# Designing an antibody Fv against a RelE/ParE family toxin

The target is a type II toxin-antitoxin system RelE/ParE family toxin from Prevotellaceae.

Target sequence: MELRWLPFASEQLRADMQYVVDNFGEITAKKSLRRILDKVNELRKNPDIGIWDKKFSSDGIKVRHLNIGPNMVFYLIDRYEVVVIAVMHCKQSSYVINRAIRYALKNFFES

Starting Fv, numbered sequentially along each chain: VH: EVQLVESGGGLVQPGGSLRLSCAASGFISRSYLMVWVRQAPGKGLEWVAFIRLAKNEIYYADTMKGRFTISRDNSKNTLYLQMNSLRAEDTAVYYCTREPLDPSDPTVWGQGTLVTVSS VL: DIQMTQSPSSLSASVGDRVTITCSASSSVSTVYWYQQKPGKSPKPWIYRTSNLYSGVPSRFSGSGSGTDFTLTISSLQPEDFATYYCQHVDKYSYTFGQGTKVEIK

The two are predicted to dock like this:
Amino acid sequence: MELRWLPFASEQLRADMQYVVDNFGEITAKKSLRRILDKVNELRKNPDIGIWDKKFSSDGIKVRHLNIGPNMVFYLIDRYEVVVIAVMHCKQSSYVINRAIRYALKNFFES
Amino acid sequence: EVQLVESGGGLVQPGGSLRLSCAASGFISRSYLMVWVRQAPGKGLEWVAFIRLAKNEIYYADTMKGRFTISRDNSKNTLYLQMNSLRAEDTAVYYCTREPLDPSDPTVWGQGTLVTVSS
Amino acid sequence: DIQMTQSPSSLSASVGDRVTITCSASSSVSTVYWYQQKPGKSPKPWIYRTSNLYSGVPSRFSGSGSGTDFTLTISSLQPEDFATYYCQHVDKYSYTFGQGTKVEIK
Repeated sequence: MELRWLPFASEQLRADMQYVVDNFGEITAKKSLRRILDKVNELRKNPDIGIWDKKFSSDGIKVRHLNIGPNMVFYLIDRYEVVVIAVMHCKQSSYVINRAIRYALKNFFES
Repeated sequence: EVQLVESGGGLVQPGGSLRLSCAASGFISRSYLMVWVRQAPGKGLEWVAFIRLAKNEIYYADTMKGRFTISRDNSKNTLYLQMNSLRAEDTAVYYCTREPLDPSDPTVWGQGTLVTVSS
Repeated sequence: DIQMTQSPSSLSASVGDRVTITCSASSSVSTVYWYQQKPGKSPKPWIYRTSNLYSGVPSRFSGSGSGTDFTLTISSLQPEDFATYYCQHVDKYSYTFGQGTKVEIK
């Protein structure tokens, strides 16, 4: 499978890693980033490993996530590719997560 | 369970036009791909065109260049294929399909409608 | 434009035989799909993402391959397996089928 990051998700990852730099240092941030990227790259061969989020899924769109430390990486499968749609923190409320996912899905599927 | 039913096939002379319809039994998400696939008698499967409303994706096989137009009326759950300047080689069974986003869910196929282009 | 070429175009085999069908892409693809079609019927989805069987597909079927070369294998051919098999590639711009392989009774 091909792997694609939406700009929204890439920016969320960048911001999260900047927070880690600022609070825990560059070595910790680099380690965390590598761990996230390696785990997400596994989706190329086995895109079904994520948890299916029925509450964020609708209209034939199956939203899944990976848990990687405190980070939740949300993605979907779109035909020939895996699309990373959001990167959220596990402490964020379901309301905040749902709004982020709805925004990402709208941008990906709607013009 | 969505079902697809094609209609509008029939006998038409070379140079004529025909509009195929594909009615879905239920709502089809704008994010799904809908495809026309044809099969000439005794031949293999050949894609004609596909459309996905959500991403403004409309593409045609090179062999259909400029003669066929795919469209979709989401309010009516209906897919169309406008065929113009028909030729004998366009004789085929035309299938309508719905492709889900996640390939672990199977593609849904209609039963097909026969188009015969003959003098 | 990626083209899909199946080999052989047809084959004759006996019940119980091991059957292998190949599908070659004109350039590297990430995955292929397989369909089974019986005469007078619409094609049925058979295998997705190279090696995954759809529900209801017998375990005697398997798929494998990568890059440009993919295979569908029937470990022990049964009477209900006589059909035409199509491989398929999809991408952003195309929805391409191989020409088909007809499996007939010997």

Every structure and outcome here comes from computer prediction, not from experiment.

## Candidate 1

Heavy-chain Tyr32 rests on target Gly60. Light-chain Arg49 contacts target Met1 and Pro47 and salt-bridges Asp48, while light-chain Val90 grazes target Arg79 and Tyr80. Is changing tyrosine 32 to leucine, arginine 49 to lysine and valine 90 to proline an upgrade?

Result: No, a large predicted downgrade. No reliable complex emerges, so contacts cannot identify the cause.

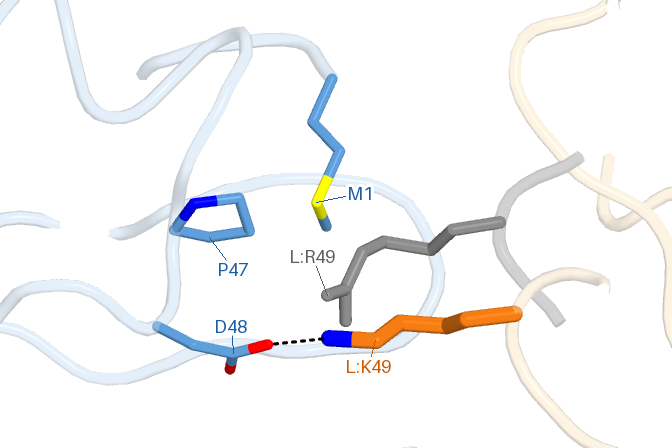
Light-chain arginine 49 to lysine beside target Met1, Pro47 and Asp48, with the old side chain gray, the new orange and the target's residues blue. Only one of the repeated predictions is pictured each time, with dashes for its possible hydrogen bonds; the text follows the consensus of the predictions, so the two can differ.

## Candidate 2

Heavy-chain Leu101 touches target Phe109 and hydrogen-bonds to Arg79, backbone to backbone. Heavy-chain Asp102 salt-bridges target Arg64 and touches Ile77. What word describes changing leucine 101 to glycine, aspartate 102 to tryptophan and light-chain arginine 49 to glycine?

Result: Decline, predicted to be steep. The binder's placement becomes uncertain, plausibly because two salt bridges are removed together.

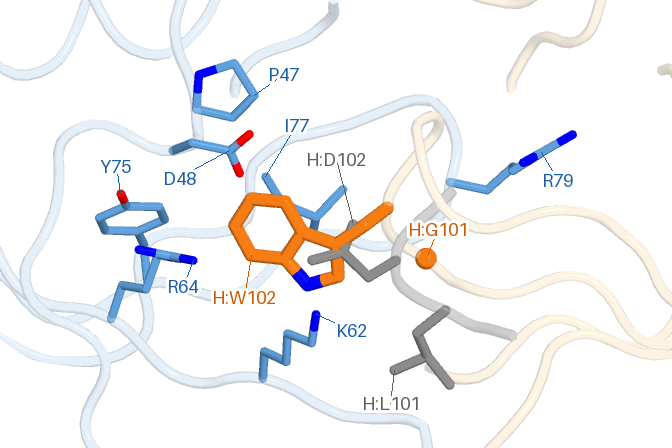
Heavy-chain leucine 101 to glycine and aspartate 102 to tryptophan, near target Arg64, Ile77 and Arg79.

## Candidate 3

Heavy-chain Leu33 leans on target Arg79, and heavy-chain Ala54 on target Phe109. How would binding shift with leucine 33 to alanine and alanine 54 to glycine?

Result: It is predicted to weaken. Neither smaller residue keeps a steady contact, and heavy-chain Leu101 loses its backbone bond to target Arg79. New packing elsewhere apparently fails to compensate.

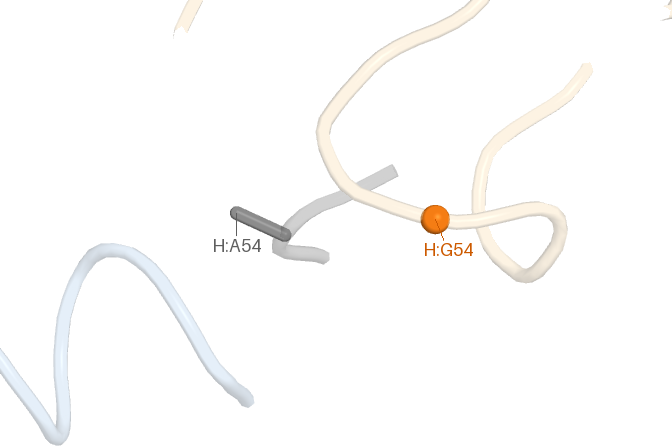
Heavy-chain alanine 54 to glycine, with the old binder overlaid on the new pose.

## Candidate 4

In the heavy chain, Ser31 touches target Phe109, Arg52 salt-bridges target Asp78, and Pro100 has no steady partner. Is binding gained or reduced with serine 31 to glutamate, arginine 52 to tyrosine and proline 100 to aspartate?

Result: Reduced, in the prediction. Glu31 gains hydrogen bonds but sits near negative target Asp59, Tyr52 hydrogen-bonds to target Asp78, and Asp100 finds no partner. Repulsion and the lost salt bridge may outweigh the new bonds.

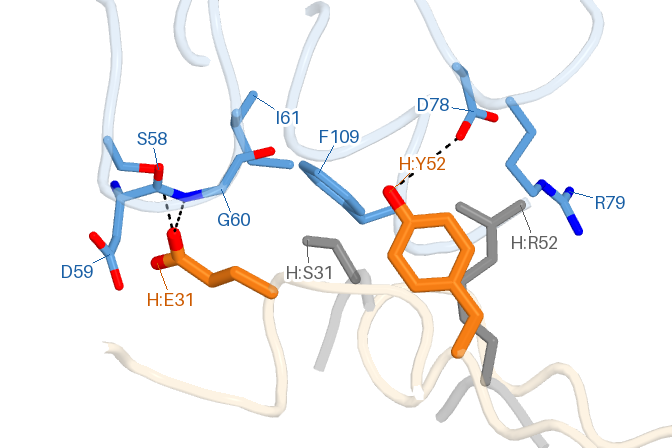
Heavy-chain serine 31 to glutamate and arginine 52 to tyrosine, near target Asp59, Asp78 and Arg79.

## Candidate 5

Heavy-chain Lys55 bonds to the backbone of target Phe108, touches Phe109 and lies near positive Arg4. Light-chain Lys92 lies against target Tyr80. Is changing lysine 55 to glutamate and lysine 92 to arginine an upgrade?

Result: No, a large computed downgrade. Without a dependable pose, neither substitution can be singled out.

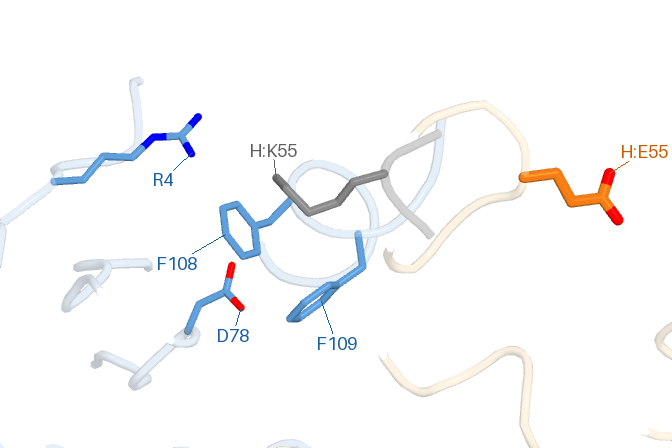
Heavy-chain lysine 55 to glutamate, overlaid on the parent's pose near target Arg4, Phe108 and Phe109.

## Candidate 6

Heavy-chain Tyr32 contacts target Gly60, while heavy-chain Pro100 lacks a steady contact. What word describes changing tyrosine 32 to glutamate and proline 100 to tyrosine?

Result: Decline, as modelled. Tyr100 takes over the Gly60 contact and Glu32 disengages. Heavy-chain Leu101 loses its bond to target Arg79 and its packing on Phe109, suggesting a disturbed loop.

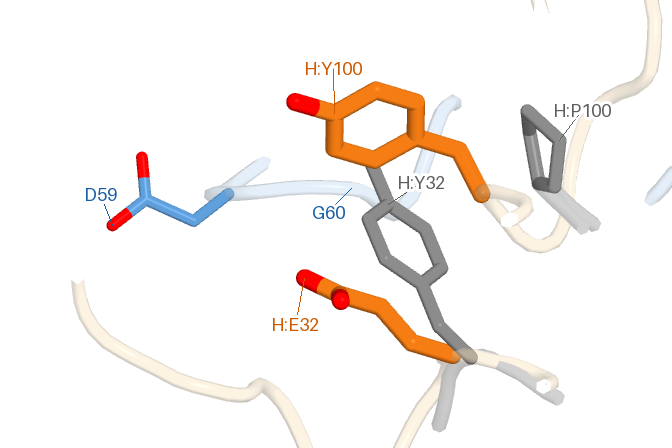
Heavy-chain tyrosine 32 to glutamate and proline 100 to tyrosine, near target Asp59 and Gly60.

## Candidate 7

Heavy-chain Leu33 and the backbone of light-chain Asp91 both engage target Arg79; heavy-chain Leu53 has no steady partner. How would binding shift with leucine 33 to isoleucine, leucine 53 to glutamine and aspartate 91 to threonine?

Result: It is predicted to strengthen, and this candidate replaces the starting design as the parent. Gln53 reaches target Phe109, Ile33 disengages and Thr91 grazes target Tyr80. Better seating may explain the gain: heavy-chain Tyr32 bonds to target Asp59, while heavy-chain Leu101 gains a backbone bond to target Gly60 and touches Leu76.

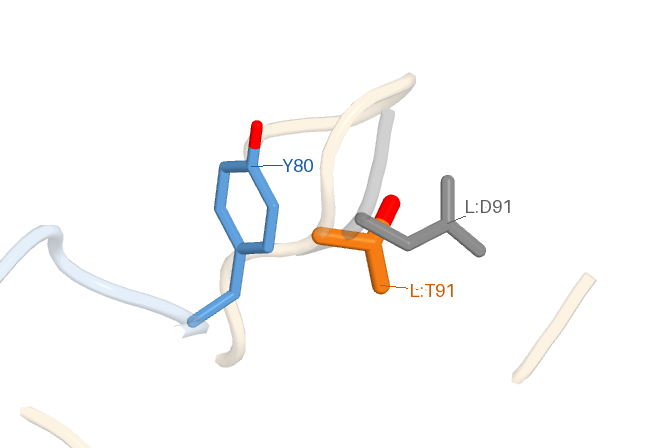
Light-chain aspartate 91 to threonine beside target Tyr80.

## Candidate 8

Heavy-chain Asn56 and Glu57 make no lasting target contact. Is binding gained or reduced with asparagine 56 to serine and glutamate 57 to asparagine?

Result: Gained, by prediction, and both substitutions join the parent. Neither new residue engages the target. Heavy-chain Ala54 regains contact with target Phe109, but contacts otherwise explain little.

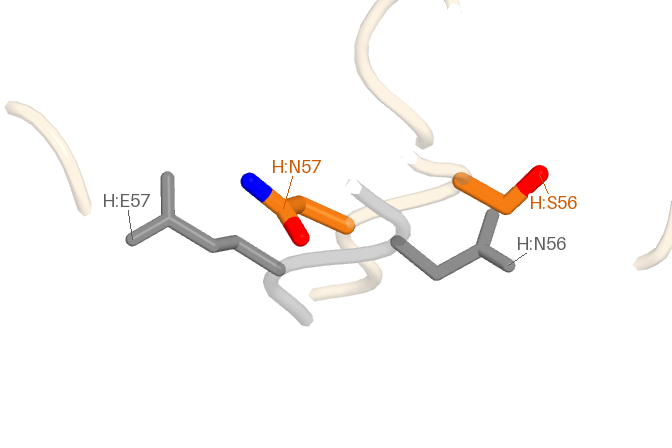
Heavy-chain asparagine 56 to serine and glutamate 57 to asparagine.

## Candidate 9

Heavy-chain Ile28 brushes target Asp59, and light-chain Lys92 rests on target Tyr80. Is changing isoleucine 28 to glutamine and lysine 92 to tyrosine an upgrade?

Result: No, a large predicted downgrade. Gln28 has no steady contact, Tyr92 only skims target Tyr80 and Ser111, and heavy-chain Tyr32 loses its bonds to target Asp59 and Gly60. Loosening at both sites may contribute.

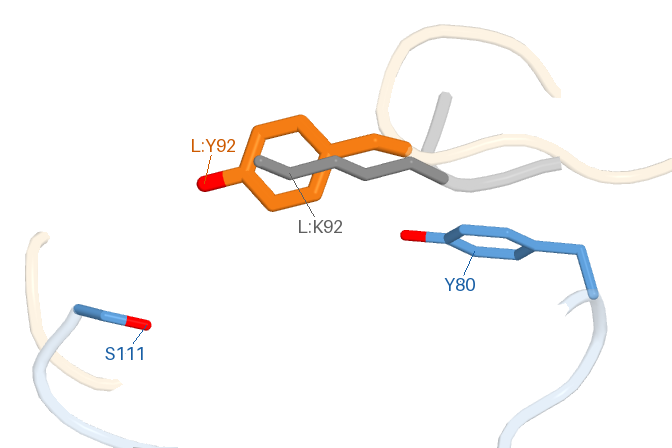
Light-chain lysine 92 to tyrosine near target Tyr80 and Ser111.

## Candidate 10

Heavy-chain Asp102 salt-bridges target Arg64 and touches Lys62 and Ile77. Heavy-chain Pro100 grazes target Gly60 and Arg79, and light-chain Tyr48 grazes target Asp48. What word describes changing proline 100 to leucine, aspartate 102 to asparagine and tyrosine 48 to methionine?

Result: Decline, computed to be large. Leu100 meets target Gly60, Met48 disengages and Asn102 keeps only target Lys62. Heavy-chain Ser104 also loses its bonds to target Lys62 and Arg64. This positive patch probably prefers an acid.

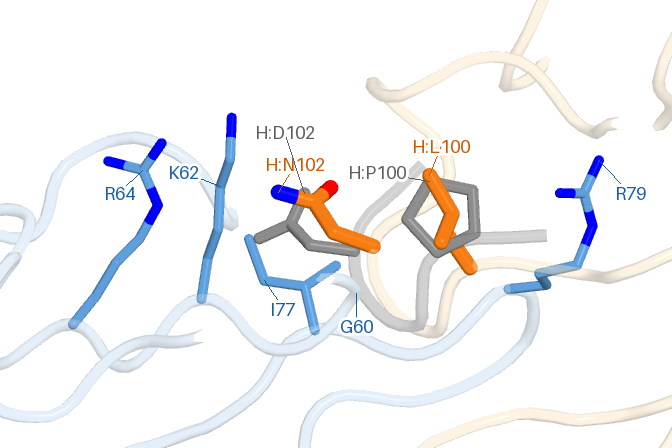
Heavy-chain proline 100 to leucine and aspartate 102 to asparagine, near target Gly60, Lys62 and Arg64.

## Candidate 11

In the light chain, Arg49 pairs with target Asp48, Val90 contacts target Arg79, and Thr91 brushes target Tyr80. How would binding shift with arginine 49 to leucine, valine 90 to leucine and threonine 91 to alanine?

Result: It is predicted to weaken sharply. Both leucines preserve packing, and Ala91's backbone bonds to target Arg79, but the salt bridge disappears and the pose shifts. Nonpolar contact seems a poor replacement for that charge pair.

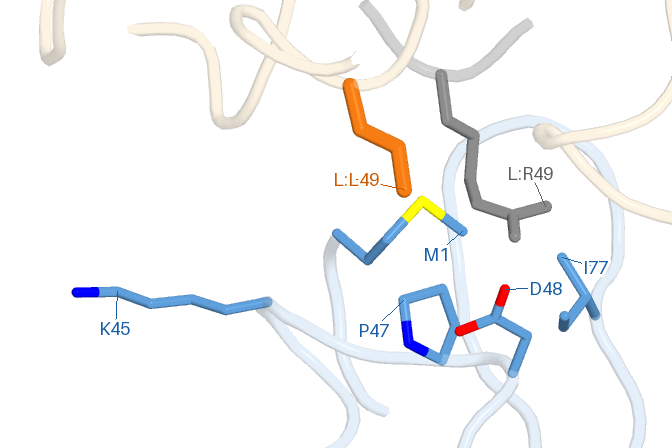
Light-chain arginine 49 to leucine near target Met1, Pro47 and Asp48.

## Candidate 12

Heavy-chain Ile28 and light-chain Tyr48 skim target Asp59 and Asp48, respectively. Is binding gained or reduced with isoleucine 28 to tyrosine and tyrosine 48 to asparagine?

Result: Reduced, as modelled. Neither replacement holds a contact, and heavy-chain Tyr32 again loses its hydrogen bonds. This happens with both replacements of Ile28, which may therefore help position Tyr32.

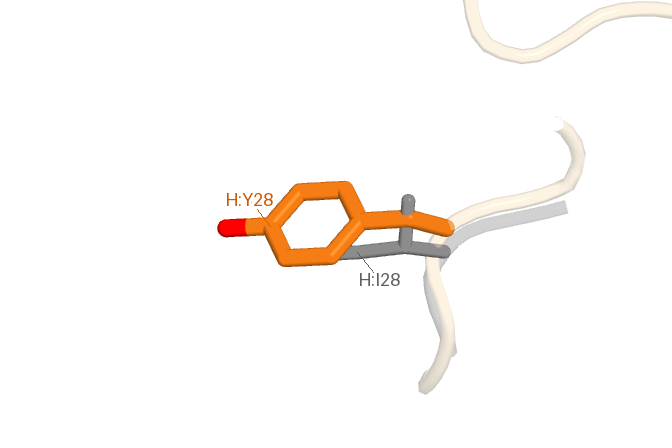
Heavy-chain isoleucine 28 to tyrosine, with the old binder overlaid on the new pose.

## Candidate 13

Heavy-chain Lys55 now touches target Glu110 and bonds to its backbone, while heavy-chain Thr107 grazes target Arg79. Is changing lysine 55 to glutamate and threonine 107 to serine an upgrade?

Result: Yes, a predicted upgrade, and the new parent. Neither replacement engages the target, so the benefit looks indirect: heavy-chain Ser31, Asn57 and Pro100 gain contacts with target Ile61, Phe109 and Arg79, respectively. Glu55 also appears in candidate 5, so its companion substitution or the parent evidently matters.

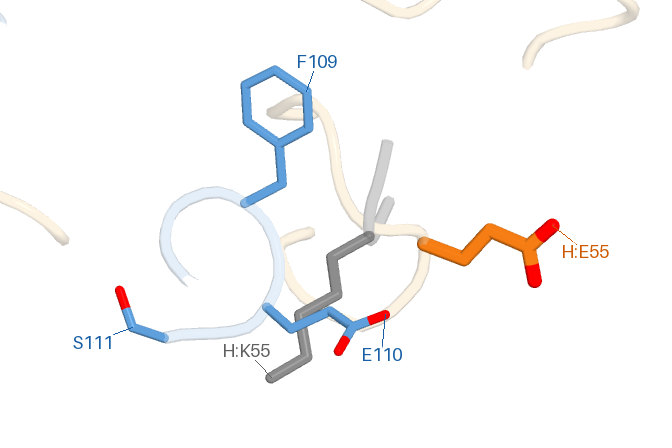
Heavy-chain lysine 55 to glutamate near target Phe109, Glu110 and Ser111.

## Candidate 14

Heavy-chain Gln53 rests on target Phe109, and heavy-chain Glu99 salt-bridges target Arg79. What word describes changing glutamine 53 to isoleucine and glutamate 99 to glutamine?

Result: Decline, in the prediction. Both keep their partners, but neutral Gln99 offers a hydrogen bond in place of the salt bridge, a plausible cost. Heavy-chain Asn57 and Leu101 also lose bonds to the target's backbone.

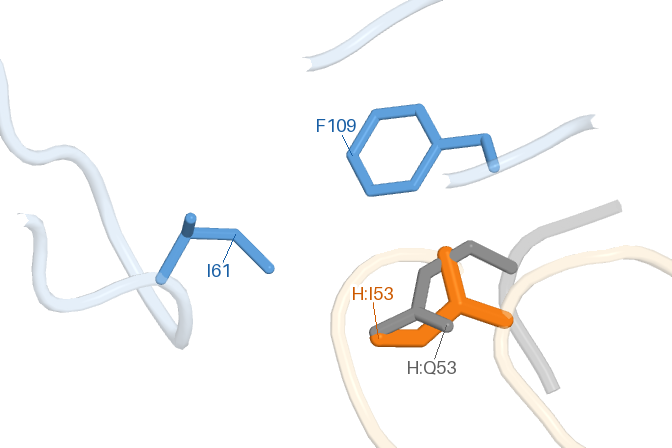
Heavy-chain glutamine 53 to isoleucine near target Ile61 and Phe109.

## Candidate 15

Heavy-chain Gln53 contacts target Phe109, and light-chain Lys92 contacts target Tyr80. How would binding shift with glutamine 53 to tryptophan and lysine 92 to aspartate?

Result: It is expected to weaken. Trp53 covers target Phe108 and Phe109 and bonds to the latter's backbone, while Asp92 stays on target Tyr80. However, heavy-chain Asn57 loses its bond and heavy-chain Leu101 leaves target Ile61 and Leu76, perhaps outweighing the local gain.

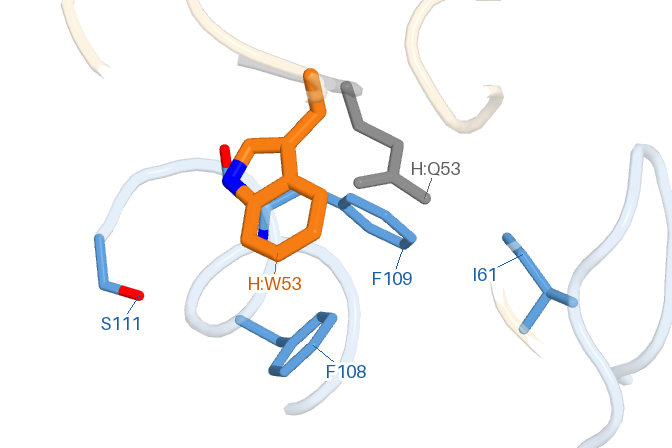
Heavy-chain glutamine 53 to tryptophan near target Ile61, Phe108 and Phe109.

## What this target wants

Candidate 13 is the best design, predicted to bind far better than the start. It carries all the substitutions of candidates 7, 8 and 13.

Final sequences: VH: EVQLVESGGGLVQPGGSLRLSCAASGFISRSYIMVWVRQAPGKGLEWVAFIRQAESNIYYADTMKGRFTISRDNSKNTLYLQMNSLRAEDTAVYYCTREPLDPSDPSVWGQGTLVTVSS VL: DIQMTQSPSSLSASVGDRVTITCSASSSVSTVYWYQQKPGKSPKPWIYRTSNLYSGVPSRFSGSGSGTDFTLTISSLQPEDFATYYCQHVTKYSYTFGQGTKVEIK

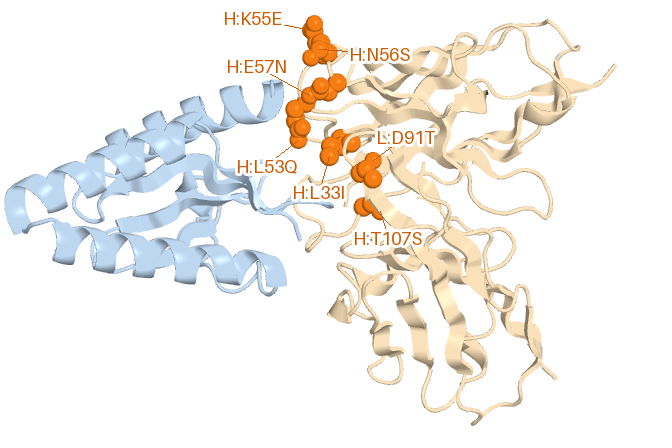
The final complex, with the target pale blue, the binder pale orange and changed side chains as orange spheres.

The predictions favor matched charges. Heavy-chain acids Glu99, Asp102 and Asp105 meet target Arg79, Arg64 and Lys62, respectively. Heavy-chain Arg52 pairs with target Asp78, and light-chain Arg49 with target Asp48.

They also favor nonpolar heavy-chain Leu101 against target Ile61, Leu76 and Phe108, aromatic heavy-chain Tyr32 at target Asp59 and Gly60, and heavy-chain amides Gln53 and Asn57 beside target Phe109. The long side chain of light-chain Lys92 lies on target Tyr80.

Because substitutions come in groups, individual roles remain inferences. Still, the predictions argue against removing salt bridges, adding bulk merely to gain contacts, or replacing heavy-chain Ile28, Tyr32 or Pro100 or light-chain Tyr48, Arg49 or Lys92.